# Side-chain swaps in a minibinder against a Planctomycetota protein

The starting design was a 63-residue minibinder that laid two helices, joined by a loop, against an S-adenosyl-L-methionine hydroxide adenosyltransferase C-terminal domain-containing protein from Planctomycetota.

Target sequence: MAHRIEGKVVSISDEGNLVTDIPNEQLMNAPAGEAVTVRCDEHVTHGIFGPDHSEPDFTLIALRGAAGTLELCIVGDSAKIMLGVRVGEKVTVDW

Starting binder: QQNRRRRERRIRELYRAYLRRVEKVKEMYYRNRRRGRGLSPRVLYKMIRRLVRYFLEELREVQ

Computed backbone of the complex, before any changes:
Amino acid sequence: MAHRIEGKVVSISDEGNLVTDIPNEQLMNAPAGEAVTVRCDEHVTHGIFGPDHSEPDFTLIALRGAAGTLELCIVGDSAKIMLGVRVGEKVTVDW
Amino acid sequence: QQNRRRRERRIRELYRAYLRRVEKVKEMYYRNRRRGRGLSPRVLYKMIRRLVRYFLEELREVQ
């Protein structure tokens, strides 16, 4: 059973995260672990993490954002700067 | 003069930040390669080019 959710980057958070329009509610049925693939531009990451993750610095992660939508984050730096992605960039979540 | 020295310090700070980010991108490339999910060389170069562009934009605002 293949799943695909499509959205886009709609804003940049104060931390530099790419904030998407994909509601966290649409991710409720996503499997745990690395079976989920999140893509934005040429960048790919696996898994969706909560705010209490223990992922290392300079790791690209997909995050269930506090504002209620999926975010893309570089731990310890700005995803906007590191990835060079602009508002409007397409984002997909597959599993 | 003092304005020139302040501007030169800011430029050096921007360059050091740029170099640190380049090293982070290279570490992302090598770390993910060992896991079989690494960046391709093309993506690596594209990320570095974007960091260069960001640095040059910041530099223009200082000058």

The binder's first helix covered the target's Phe58, Ile74, Ile81 and Met82, with binder Arg21 and Lys24 forming salt bridges to target Asp77. From the loop, Arg37 reached target Glu34 and His46. The second helix ran past the target's Asp41, Glu42 and His43 toward Gly84 and Ile81. All structures and binding effects described here were computed, not measured.

## 1. Arginine 31 to glutamine

Swapping binder arginine 31 to glutamine lowered predicted affinity. From the first helix, the arginine had rested against target Phe58 and hydrogen-bonded to its backbone and to Thr59. Glutamine can also donate hydrogen bonds, but it held no lasting contact, perhaps because it is shorter. The starting design remained the running best.

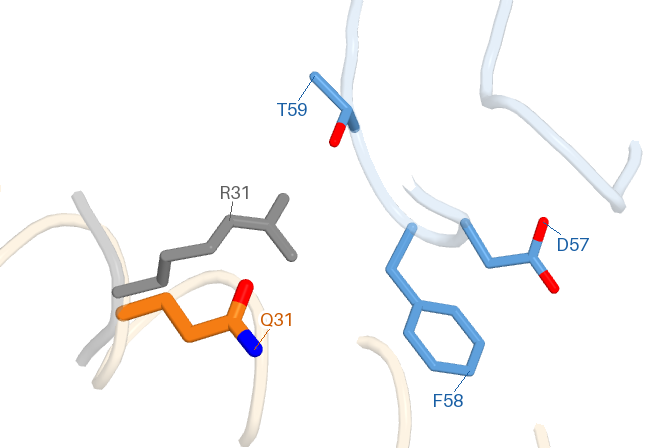
Binder arginine 31 (gray) to glutamine (orange), with target Asp57, Phe58 and Thr59 in blue. Dashes in these pictures mark polar contacts in a single prediction; the discussion ignores those that don't recur across predictions.

## 2. Arginine 50 to histidine

Predicted affinity rose sharply on changing arginine 50 to histidine, and this variant became the running best. The arginine, in the second helix, had formed a salt bridge with target Asp41 and a hydrogen bond to the backbone of Gly84. Histidine stayed against Gly84 but bonded to the backbone of target Ile81 instead. A compact polar ring may suit the end of this short target helix well enough to outweigh a lost salt bridge.

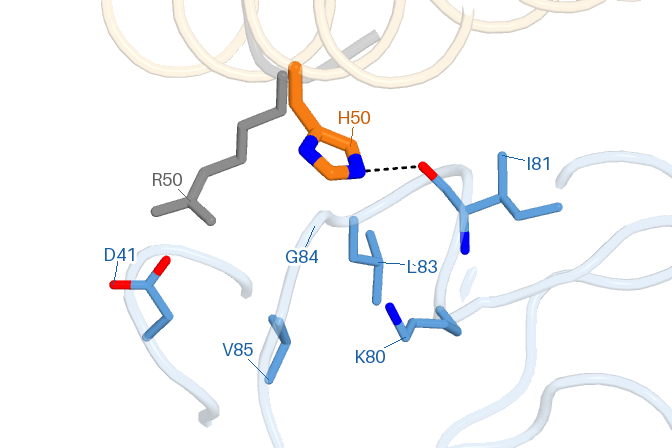
Arginine 50 to histidine, shown with target residues including Asp41, Ile81 and Gly84.

## 3. Leucine 51 to phenylalanine

With His50 carried forward, changing leucine 51 to phenylalanine brought a large fall in predicted affinity. This second-helix position switched its packing from target Ile81 to Met82. On the other helix, binder Lys24 lost target Met82 and binder Glu27 lost target Phe58, suggesting that the ring was too bulky to fit without disturbing its neighbors.

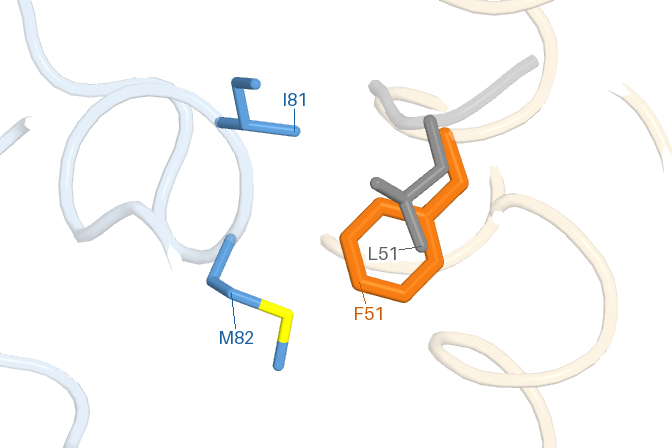
Leucine 51 to phenylalanine, beside target Ile81 and Met82.

## 4. Arginine 31 to lysine

The swap of arginine 31 to lysine made predicted affinity fall. In the running best, Arg31 lay against target Phe58 and hydrogen-bonded to Thr59 and the Asp57 backbone. Lysine kept none of this. Binder Lys24 also let go of target Asp77 and Met82, as did binder Glu27 of Phe58. Positive charge alone was apparently no substitute for arginine's flat guanidinium group and its several hydrogen-bond donors.

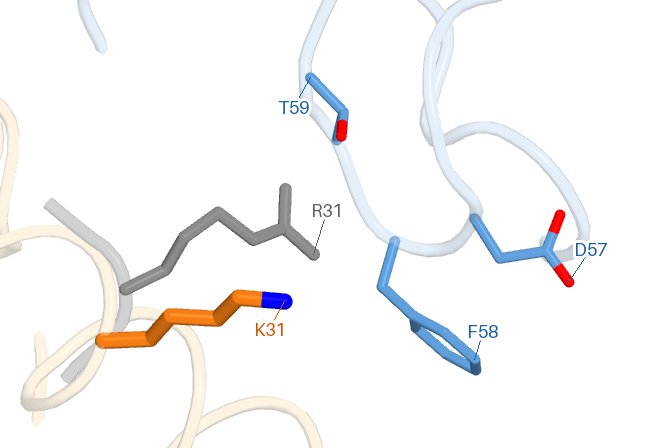
Arginine 31 to lysine, near target Asp57, Phe58 and Thr59.

## 5. Arginine 31 to leucine

Changing arginine 31 to leucine also reduced predicted affinity. A leucine side chain cannot hydrogen-bond to target Asp57 or Thr59, and it did not settle against Phe58 either. Binder Lys24 and Glu27 lost the same contacts as in the lysine variant.

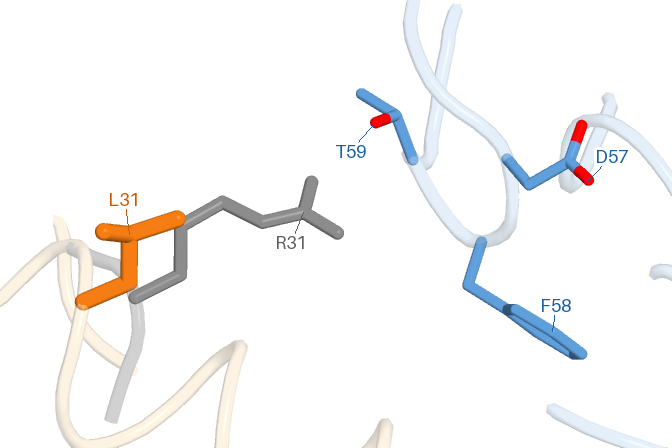
Arginine 31 to leucine, with target Asp57, Phe58 and Thr59.

## 6. Valine 43 to tyrosine

When valine 43 went to tyrosine, predicted affinity fell steeply. The valine, early in the second helix, had only grazed target Glu42 and His43. Tyrosine pressed against both and hydrogen-bonded to His43, but binder Arg42 lost its salt bridge to Glu42, and binder Lys24 came off target Met82. Making room for the larger side chain probably cost more than its contacts returned.

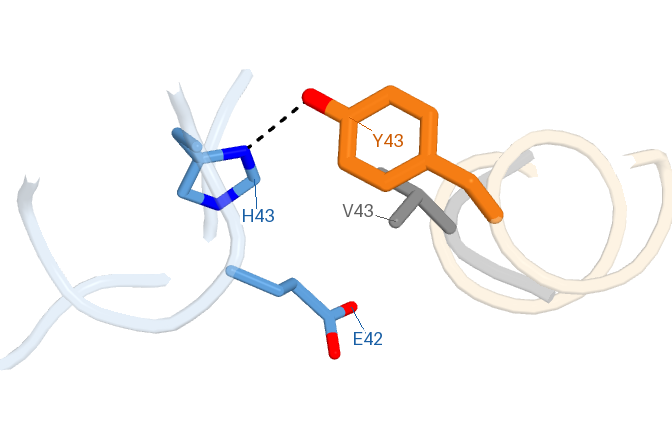
Valine 43 to tyrosine, next to target Glu42 and His43.

## 7. Arginine 37 to glycine

Predicted affinity fell with the swap of arginine 37 to glycine. Removing the side chain removed the binder loop's salt bridge to target Glu34. Glycine also makes a backbone more flexible, which may have added to the cost.

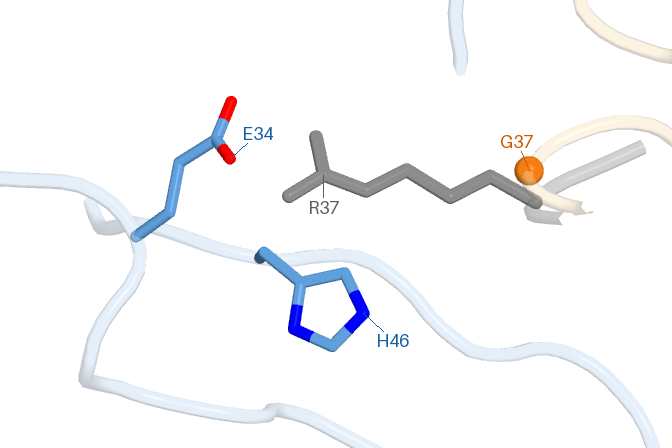
Arginine 37 to glycine, shown with target Glu34 and His46.

## 8. Leucine 51 to arginine

Taking leucine 51 to arginine sent predicted affinity far below that of the running best. The position traded its packing against target Ile81 for a salt bridge with Asp77, and the binder shifted on the target. Binder Met47 picked up target Met82, but binder Arg21 lost Asp77, Ile81 and Met82. The new arginine seems to have taken over an acid that already had a partner, displacing a well-connected residue.

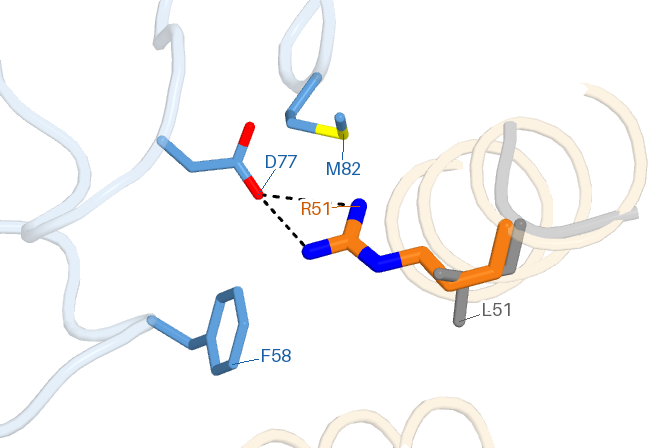
Leucine 51 to arginine, with the earlier binder overlaid on the new pose beside target Phe58, Asp77 and Met82.

## 9. Leucine 51 to isoleucine

Swapping leucine 51 to isoleucine lowered predicted affinity, though by less than the previous swaps here. Packing moved from target Ile81 to Met82. Binder Arg20 gained target Phe58 and binder Met47 gained Met82, while binder Lys24 lost Asp77 and Met82 and binder Glu27 lost Phe58. Since the two isomers are equal in size, shape probably mattered: isoleucine branches closer to the backbone.

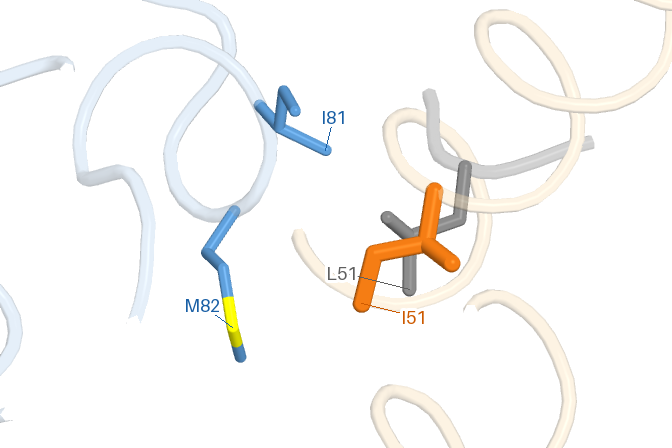
Leucine 51 to isoleucine, alongside target Ile81 and Met82.

## 10. Valine 43 to arginine

The swap of valine 43 to arginine produced a large drop in predicted affinity. Like tyrosine, arginine lay against target Glu42 and His43 and hydrogen-bonded to His43, and binder Arg42 gained packing against Glu42. These added contacts do not explain the fall, although the two variants together suggest that the position favors a small side chain.

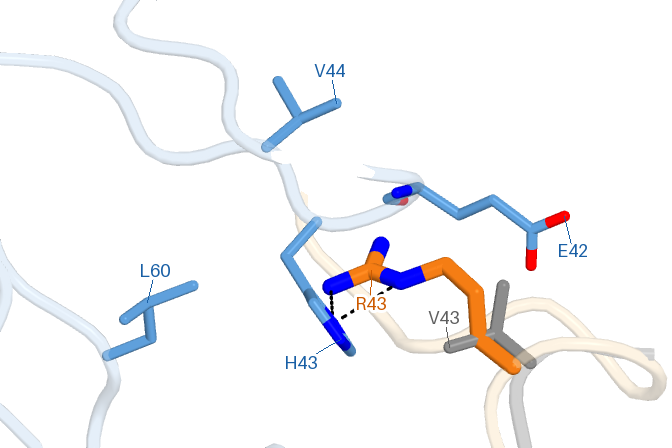
Valine 43 to arginine, among target Glu42, His43, Val44 and Leu60.

## 11. Arginine 31 to phenylalanine

With arginine 31 changed to phenylalanine, predicted affinity fell. The ring might have stacked on target Phe58, but it found no stable partner, and binder Met28 lost its own contact with Phe58. Like the other replacements here, it gave up arginine's hydrogen bonds to this part of the target with nothing in return.

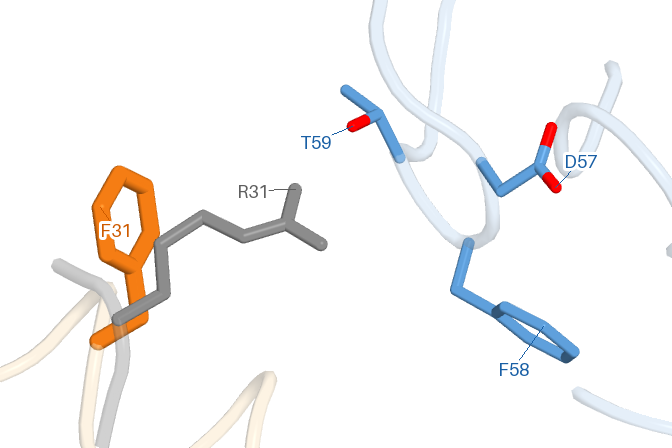
Arginine 31 to phenylalanine, near target Asp57, Phe58 and Thr59.

## 12. Glutamate 27 to phenylalanine

Changing glutamate 27 to phenylalanine left predicted affinity about level, and the swap was not kept. Both side chains leaned on target Phe58 from the first helix, but with the ring present, binder Arg31 no longer did. Any gain from aromatic packing may have been canceled by that loss.

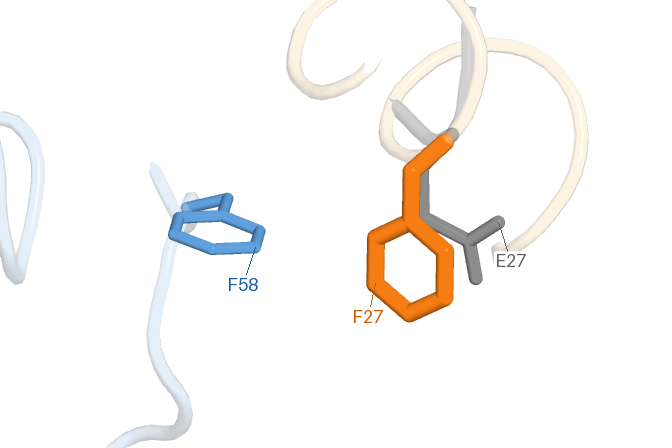
Glutamate 27 to phenylalanine, beside target Phe58.

## 13. Methionine 28 to isoleucine

Predicted affinity dropped heavily when methionine 28 went to isoleucine. From the first helix, methionine had touched both target Phe58 and Ile74, whereas isoleucine reached only Phe58. Binder Arg31 also lost its Asp57 hydrogen bond and Phe58 packing, and binder Lys24 lost target Met82. A long, flexible chain likely fits this hydrophobic patch better than a short, branched one.

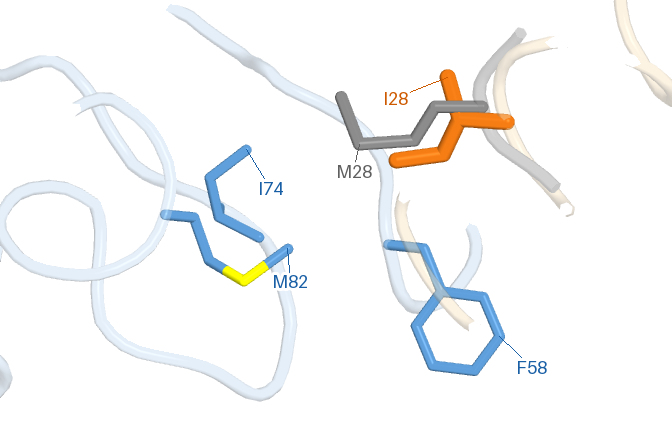
Methionine 28 to isoleucine, with target Phe58, Ile74 and Met82.

## 14. Arginine 20 to phenylalanine

Swapping arginine 20 to phenylalanine raised predicted affinity, so Phe20 joined His50 in the running best. The arginine had made no consistent contact from the first helix, while the new ring settled against target Phe58. Binder Arg42 also gained packing against target Glu42. Binder Lys24 lost target Asp77 and Met82, and binder Glu27 lost Phe58, but pairing the two aromatic rings plausibly more than made up for that.

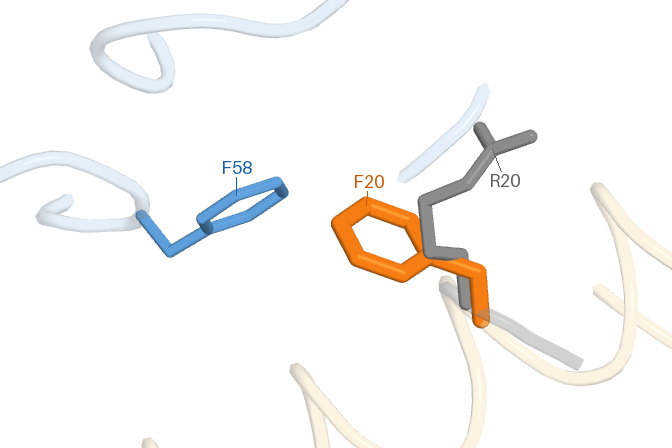
Arginine 20 to phenylalanine, next to target Phe58.

## 15. Lysine 24 to phenylalanine

On that new background, changing lysine 24 to phenylalanine cut predicted affinity sharply. The lysine had touched only target Phe58, while the ring also reached Ile74, Asp77 and Met82. Binder Met28 and Arg31 gained packing too, but on the second helix Arg42 lost its packing against target Glu42, and Leu51 came off target Ile81. The ring may have wedged that helix away, or covered the charge of Asp77 without offering it a partner.

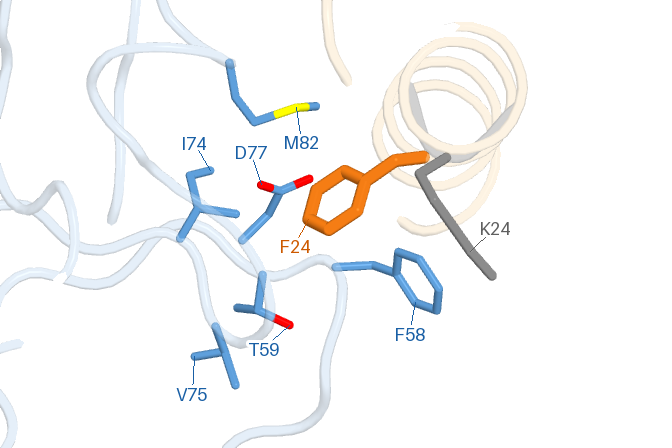
Lysine 24 to phenylalanine, among target residues including Phe58, Ile74, Asp77 and Met82.

## 16. Glycine 38 to proline

When glycine 38 went to proline, predicted affinity rose, and the variant became the running best. Neither residue stayed in touch with the target, so direct contacts do not account for the gain. Proline restricts the backbone and may have steadied the binder loop that presents Arg37.

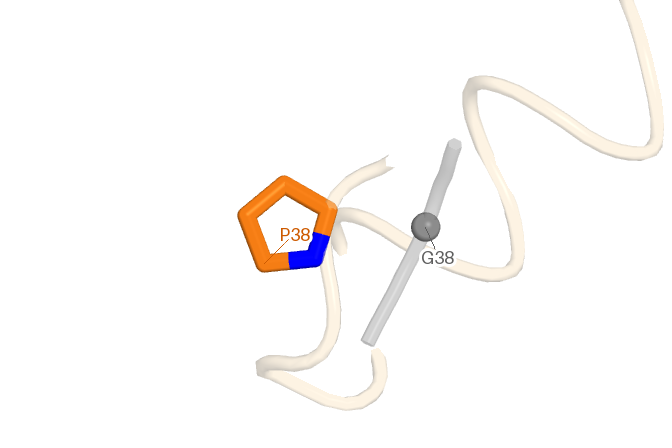
Glycine 38 to proline, with no target residue near enough to be drawn.

## 17. Arginine 37 to glycine alongside Pro38

With Pro38 in place, swapping arginine 37 to glycine caused a steep fall in predicted affinity. The arginine had been lying against target Glu34 and His46 as well as forming its salt bridge to Glu34. All of that disappeared, along with the hydrogen bond from binder Arg31 to the target's Asp57 backbone. The penalty exceeded that in variant 7, possibly because Arg37 was now better seated.

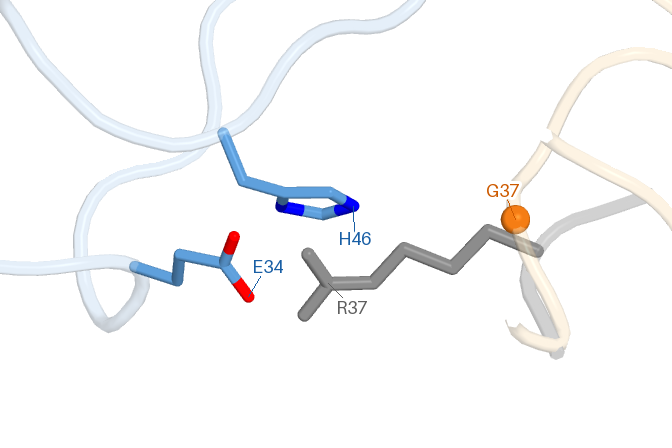
Arginine 37 to glycine, near target Glu34 and His46.

## 18. Asparagine 32 to serine

Predicted affinity was essentially unchanged by the swap of asparagine 32 to serine, and the running best kept its asparagine. Neither small polar residue engaged the target from this spot on the first helix, which fits the neutral result.

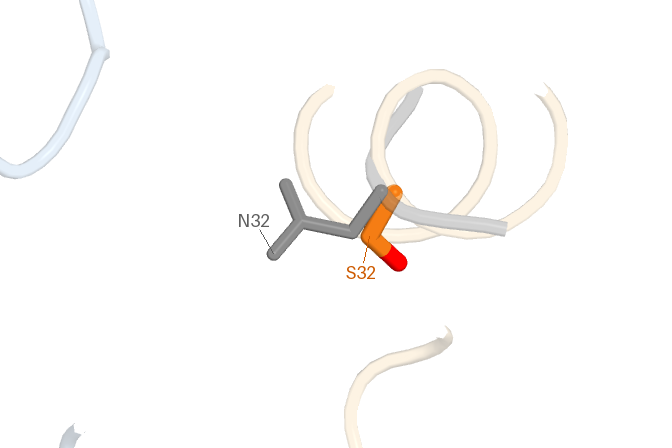
Asparagine 32 to serine, with no target residue close enough to show.

## The resulting design and what the target wants

The best design overall was variant 16, combining arginine 50 to histidine, arginine 20 to phenylalanine and glycine 38 to proline. Its predicted affinity was far above that of the start, and its interface was modeled with confidence.

Final binder: QQNRRRRERRIRELYRAYLFRVEKVKEMYYRNRRRGRPLSPRVLYKMIRHLVRYFLEELREVQ

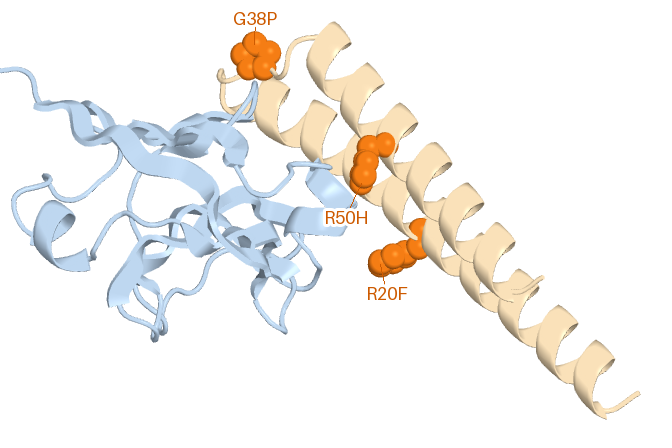
The whole final complex, with the target pale blue, the binder pale orange and the side chains that differ from the start as orange spheres.

On the first helix, the predictions favored surrounding target Phe58 with an aromatic ring at binder position 20 and the long, flexible chains of Lys24 and Met28. They favored arginine at 31 for its hydrogen bonds to target Thr59 and the nearby backbone. Binder Arg21, never itself swapped, linked target Asp77, Ile81 and Met82. In the loop, they favored arginine at 37 against target Glu34 and His46, followed by proline.

On the second helix, they favored a small valine at 43, histidine at 50 to bond with the target's Ile81 backbone, and leucine at 51 against Ile81 and Met82. Binder Arg42 and Lys46 supplied positive charge for the target's Asp41 and Glu42 patch, while binder Met47 and Tyr54 covered target His43 and Ile81, though these four positions were not varied.

The predictions argued against replacing Arg31 or Arg37, putting large side chains at 43, placing phenylalanine at 24 or 51, using isoleucine at 28 or 51, and adding arginine at 51. Several of those swaps made new contacts and still lowered predicted affinity, so each new contact is best weighed against what it displaces.